The binder covers a patch of a bacterial FeoA-like domain, from a protein family associated with ferrous iron transport. The patch comprises a helix face, the loop that follows it and neighboring strands, and the binder meets it mainly with side chains from its own strands.

Target sequence: MDSILLTPNVECIIESLKGNDQITQRLVQMGVLPGSRLHVVRVGPMGKTVEVIIDHSESIALRSTELKVLNCKVTALPLIAVKSTKKHYRIRNFLGGWGFIQKMQSRGLFISDIIRLKERDGYELISKDHRVVRIGRGEAEKIIVEPVNE

Starting binder, a 90-residue miniprotein: DTVAFRARLRDPATGRLLLRVRSTKPAPGEGVLLPPQQIPIPGSPRVATVVAKLFRRSDDRYRLRAYIFAPGFPDLNGRTYDQPLRERRQ

All structures and binding effects described here are predicted by computation, and none is measured in a laboratory.

Step 1 changes the binder's Arg65 to Tyr and Asn77 to Asp. Arg65, on a strand, rests against the target's Gly35, while Asn77, in a loop, grazes the target's Asp21. Under these edits, predicted binding is worse, and the starting design stays. The variant has no reliable placement on the target. Both edits make the binder more negative near target aspartates, which may be unfavorable, but their effects cannot be separated.

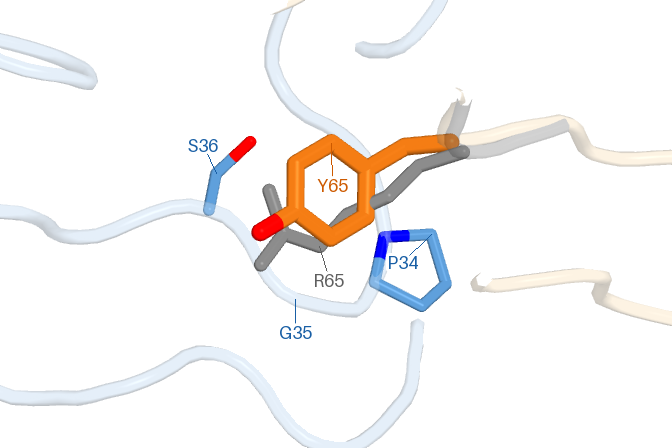
Arg65 to Tyr, overlaid on the earlier pose near the target's Pro34, Gly35 and Ser36, with the old side chain gray, the new one orange and target residues blue. The close-ups each come from a single predicted structure, whose polar contacts are dashed; the discussion ignores those that don't recur across predictions.

Step 2 changes Leu33 to Ile and Lys53 to Arg, both on binder strands. Leu33 touches the target's Gly31. Lys53 lies against the target's Gly31 and Leu33, hydrogen-bonds to the Gly31 backbone and forms a salt bridge with Asp55. It would seem that the pair leaves predicted affinity lower, and it is dropped. No dependable pose emerges. Since hydrophobicity and charge are preserved, side-chain shape probably matters at one or both positions.

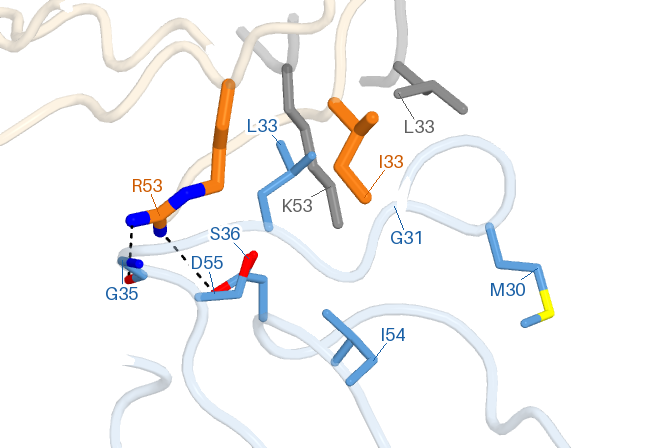
Leu33 to Ile and Lys53 to Arg, near the target's Gly31, Leu33 and Asp55.

Step 3 changes Phe55 to Glu, replacing a ring on a binder strand that leans on the target's Asp55. Predicted binding after this edit is better than that of the starting design, and Glu55 is carried forward. The glutamate makes no lasting contact, and Lys53 loses its packing against the target's Gly31, but Arg65 gains hydrogen bonds to the target's Ser36 and Pro34 backbone. Removing the ring may let Arg65 settle against this polar edge.

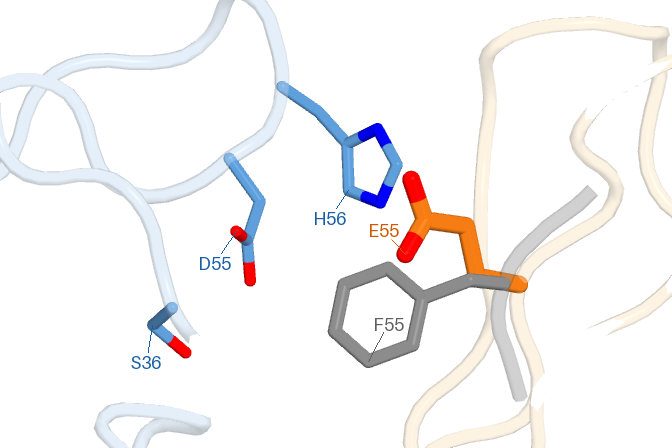
Phe55 to Glu, near the target's Ser36, Asp55 and His56.

Step 4 changes the binder's Gly31 to Val on a strand and Pro71 to Lys in a loop. Neither original residue keeps contact with the target. This binder is expected to bind more strongly than the best design so far, and both edits are kept. Val31 touches the target's Asp55, while Lys71 stays clear. Lys53 gains packing and a backbone hydrogen bond at the target's Gly31, and the binder's Leu33 loses contact with the target's Met30. Replacing glycine may steady the strand, though either edit could be responsible.

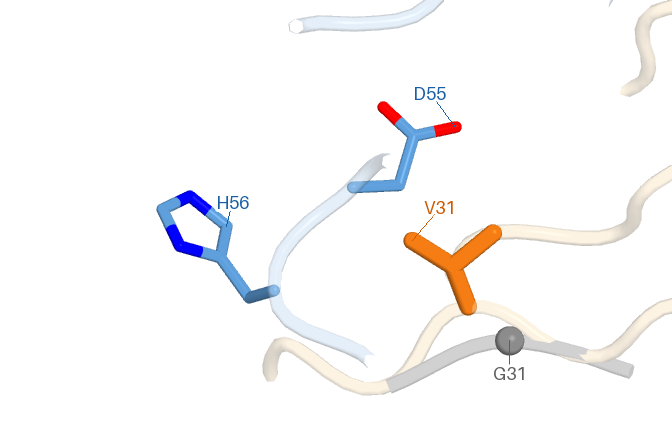
Gly31 to Val, beside the target's Asp55 and His56.

Step 5 changes Phe69 to Tyr. This strand residue sits against Thr24, Gln25 and Val28 of the target helix. Under the edit, modelled binding is far worse, so Phe69 stays. Tyrosine touches and hydrogen-bonds to Gln25 but leaves Thr24 and Val28. The added hydroxyl probably shifts the ring, and the hydrogen bond does not repay the lost nonpolar contact.

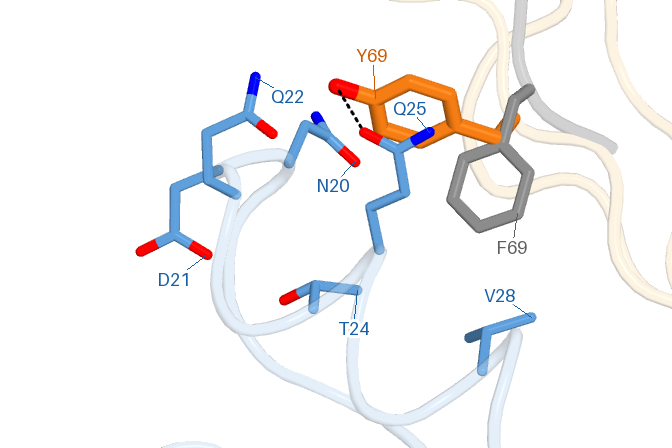
Phe69 to Tyr, by the target's Thr24, Gln25 and Val28.

Step 6 changes Lys53 to Tyr, replacing the side chain that links the target's Gly31, Leu33 and Asp55. The edit appears to leave predicted affinity far lower and is discarded. The variant cannot be placed with confidence. A rigid, neutral ring cannot form the salt bridge and probably fits poorly where a flexible chain lay.

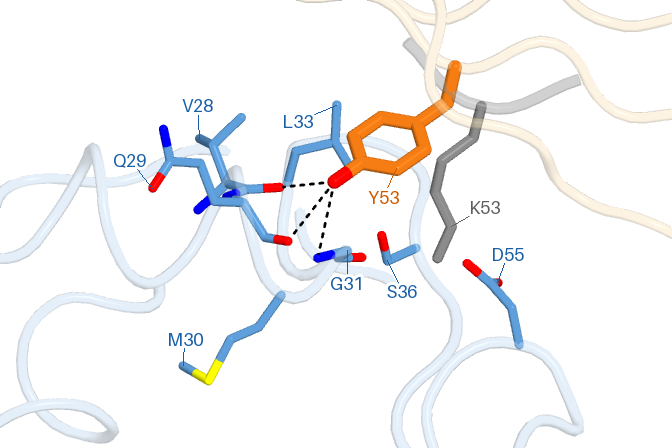
Lys53 to Tyr, near the target's Gly31, Leu33 and Asp55.

Step 7 changes Arg63 to His and Phe69 to Tyr. On the same binder strand, Arg63 brushes the target's Gly35 and Phe69 covers Thr24, Gln25 and Val28. Computed binding afterward is far worse than that of the best design so far, which stands. His63 holds no contact. Tyr69 touches and hydrogen-bonds to the target's Gln25 and Asn20, the latter through its backbone, and the binder's Asn77 also meets Asn20. Tyrosine again leaves Val28 and could explain the loss by itself, so the histidine's effect is unclear.

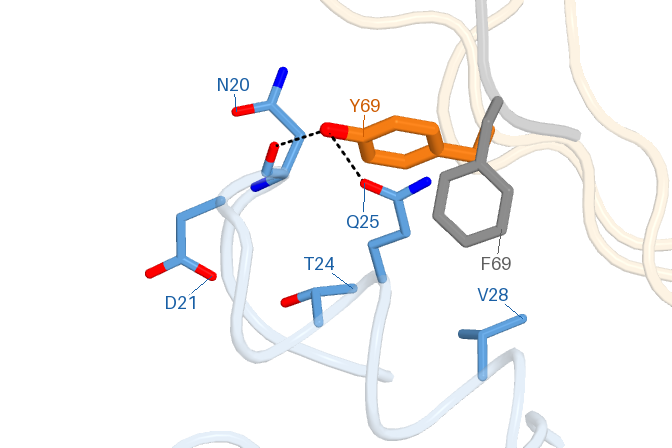
Phe69 to Tyr, near the target's Asn20, Gln25 and Val28.

Step 8 changes Tyr67 to Lys. From its strand, Tyr67 spans the target's Thr24, Val28 and Pro34. This binder is predicted to bind far more weakly, and the edit is set aside. No trustworthy pose is found. Valine and proline offer a nonpolar surface that likely suits a broad ring better than a slender, charged chain.

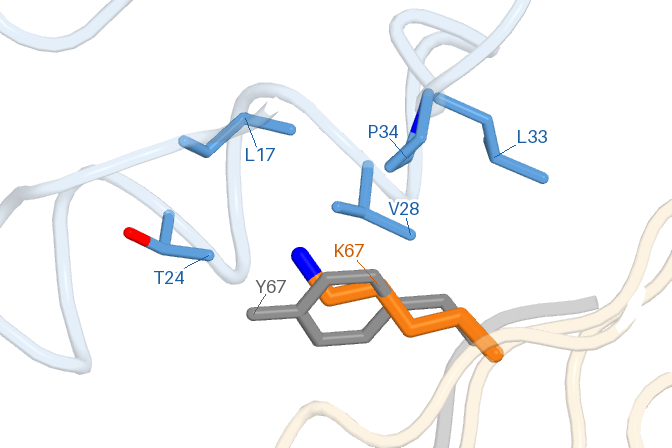
Tyr67 to Lys, overlaid on the earlier pose by the target's Thr24, Val28 and Pro34.

Step 9 changes the binder's Leu33 to Arg and Tyr67 to Phe. The leucine touches the target's Gly31, and the tyrosine bridges the target's helix and Pro34. Under these edits, predicted binding is far worse, and neither is kept. The binder's position becomes uncertain. A charge against Gly31 could be the cause, as could the missing hydroxyl.

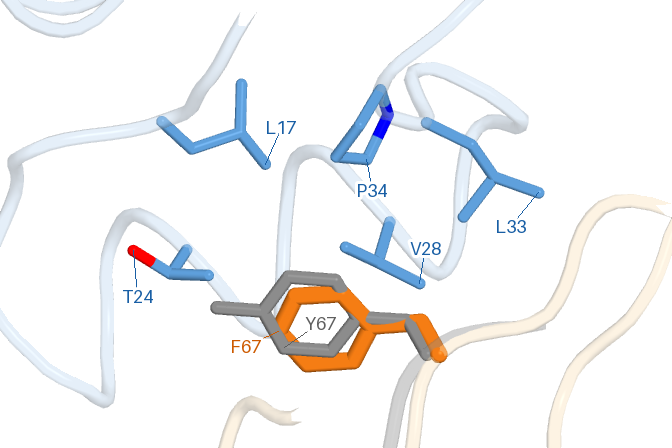
Tyr67 to Phe, near the target's Thr24, Val28 and Pro34.

Step 10 changes Tyr67 to Ser and Phe69 to Leu. Both rings touch the target's Thr24 and Val28, with Tyr67 also reaching Pro34 and Phe69 reaching Gln25. It would seem that the pair leaves modelled affinity far lower, so both rings stay. No convincing complex forms. Serine is probably too small to cover the nonpolar patch, although this step alone cannot assign blame.

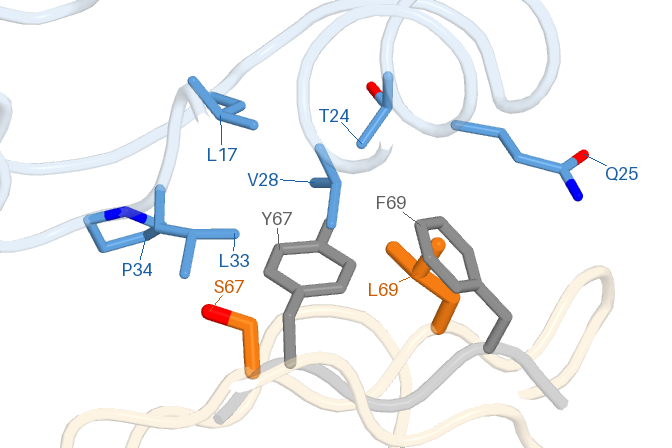
Tyr67 to Ser and Phe69 to Leu, by the target's Thr24, Gln25, Val28 and Pro34.

Step 11 changes Phe69 to Trp, again at the contact with the target's Thr24, Gln25 and Val28. Predicted binding after the edit is far worse than that of the best design so far, and it is dropped. Tryptophan touches Asp21, Thr24 and Gln25 but misses Val28, and Arg65 loses its hydrogen bond to the target's Pro34 backbone. Like tyrosine, it seems too large to sit as phenylalanine does.

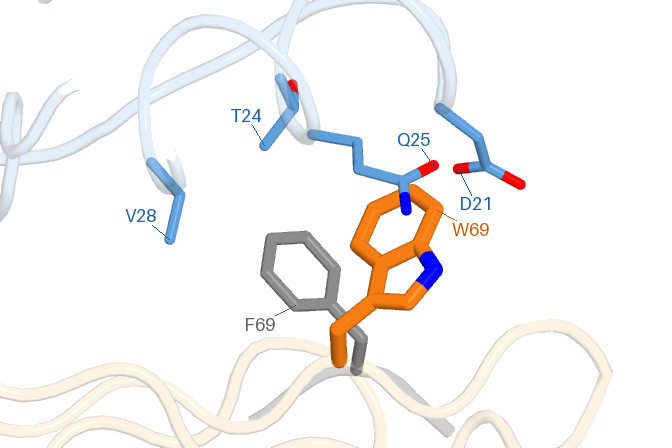
Phe69 to Trp, beside the target's Asp21, Thr24, Gln25 and Val28.

Step 12 changes Arg63, which only skims the target's Gly35, to Lys. This binder is expected to bind more weakly, so Arg63 remains. Lys63 has no persistent contact. Lys53 gains a hydrogen bond to the target's Ser36, while Tyr67 loses touch with Pro34. Charge is unchanged, so arginine may help indirectly by holding its neighbors in position.

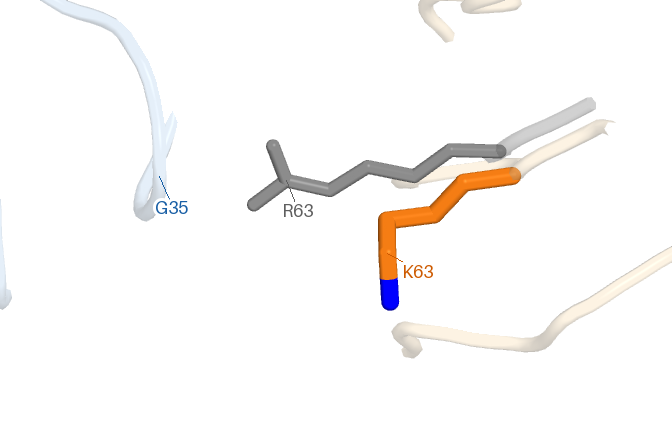
Arg63 to Lys, near the target's Gly35.

Step 13 changes the binder's Val31, which touches the target's Asp55, to Ala. Under this edit, computed binding is essentially unaffected, and Val31 is retained. Alanine gives up that contact, while the binder's Leu33 regains the target's Met30. The valine's contact therefore seems dispensable and is unlikely to explain the gain in step 4.

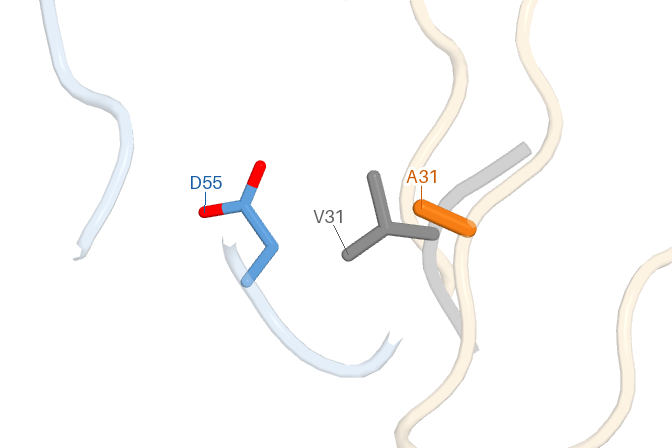
Val31 to Ala, near the target's Asp55.

Step 14 changes Phe69 to Leu by itself, replacing the ring against the target's Thr24, Gln25 and Val28. The edit appears to leave predicted affinity higher, and Leu69 is carried forward. Leucine keeps Gln25 and Val28 and trades Thr24 for Gln29. Tyr67 also leaves Thr24, and the binder's Asn77 gains a hydrogen bond to the target's Asn20. A compact nonpolar side chain probably nests better against the helix, which points to Ser67 as the problem in step 10.

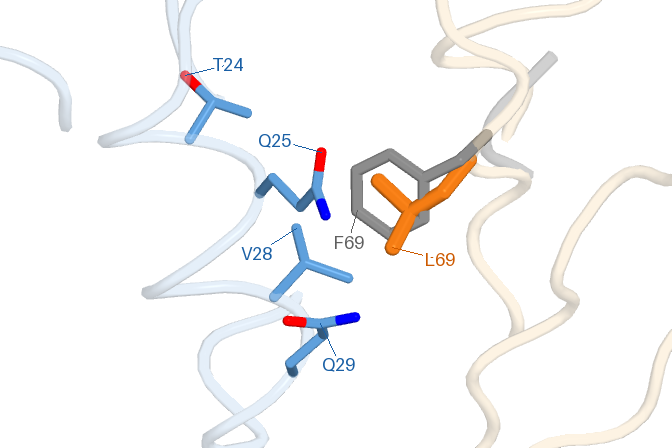
Phe69 to Leu, against the target's Thr24, Gln25, Val28 and Gln29.

Step 15 changes Arg57 to Leu, at a strand position that makes no regular contact with the target. Modelled binding afterward is on par with that of the best design so far, which keeps Arg57. Leucine also stays clear of the target. Asn77 loses its hydrogen bond to the target's Asn20, suggesting that this bond contributes little.

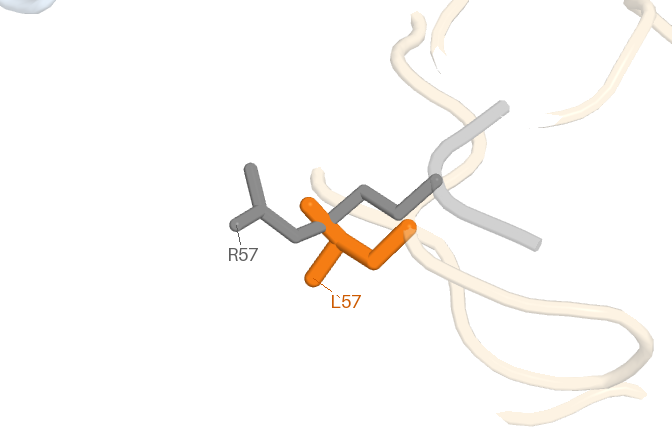
Arg57 to Leu, with no target residue close enough to draw.

Step 16 changes the binder's Leu33 to Tyr and Leu69 to Val. The former touches the target's Gly31, and the latter Gln25, Val28 and Gln29. This binder is predicted to bind far more weakly, and both leucines stay. Its placement is unresolved. Tyrosine may crowd Gly31, or valine may fall short of the helix.

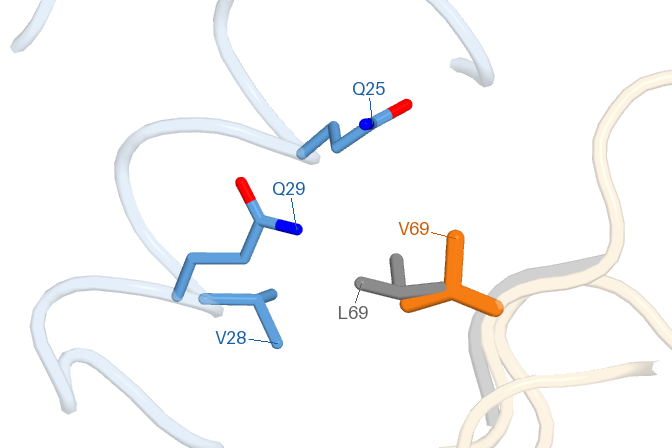
Leu69 to Val, overlaid on the earlier pose by the target's Gln25, Val28 and Gln29.

Step 17 changes Lys53 to Trp, replacing the partner of the target's Gly31, Leu33 and Asp55. Under this edit, predicted binding is far worse, and Lys53 remains. No credible pose results. As with tyrosine, the likely causes are added bulk and the loss of the salt bridge.

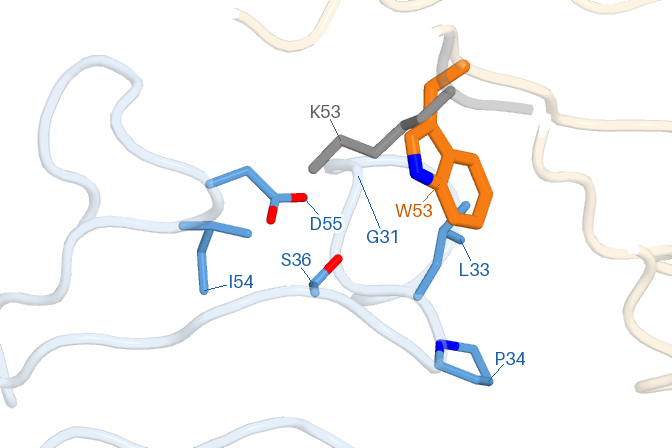
Lys53 to Trp, overlaid on the earlier pose near the target's Gly31, Leu33 and Asp55.

The best design overall comes from step 14 and carries Gly31 to Val, Phe55 to Glu, Phe69 to Leu and Pro71 to Lys. It is predicted to bind far better than the starting design, with a confidently modelled interface.

Final binder: DTVAFRARLRDPATGRLLLRVRSTKPAPGEVVLLPPQQIPIPGSPRVATVVAKLERRSDDRYRLRAYILAKGFPDLNGRTYDQPLRERRQ

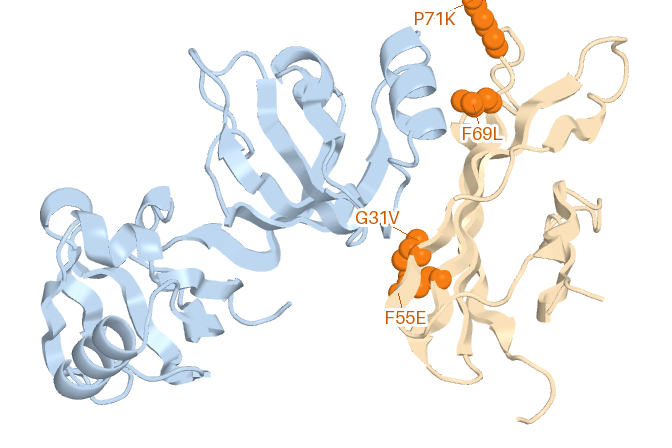
The final complex, with the target pale blue, the binder pale orange and the side chains that differ from the start as orange spheres.

The predictions favor a binder that pairs nonpolar cover of the target's Val28 and Pro34 with positive charge near its Asp55. The binder's Tyr67 spans Val28 and Pro34, flanked by Val51 and Thr80, and every variant that replaces it fares far worse. Position 69 is best served by leucine against the helix. Lys53 joins the target's Gly31 backbone to Asp55, and Arg65 ends up hydrogen-bonding along Pro34, Gly35 and Ser36 while also forming a salt bridge with Asp55. On the binder, Glu is preferred to Phe at 55 and Arg to Lys at 63, while positions 31 and 57 tolerate the alternatives tried. Leu33 is safest kept, though it is never changed alone. The predictions argue against aromatic rings at 53, anything larger than phenylalanine at 69, and giving up contact with the target's Val28 to gain hydrogen bonds.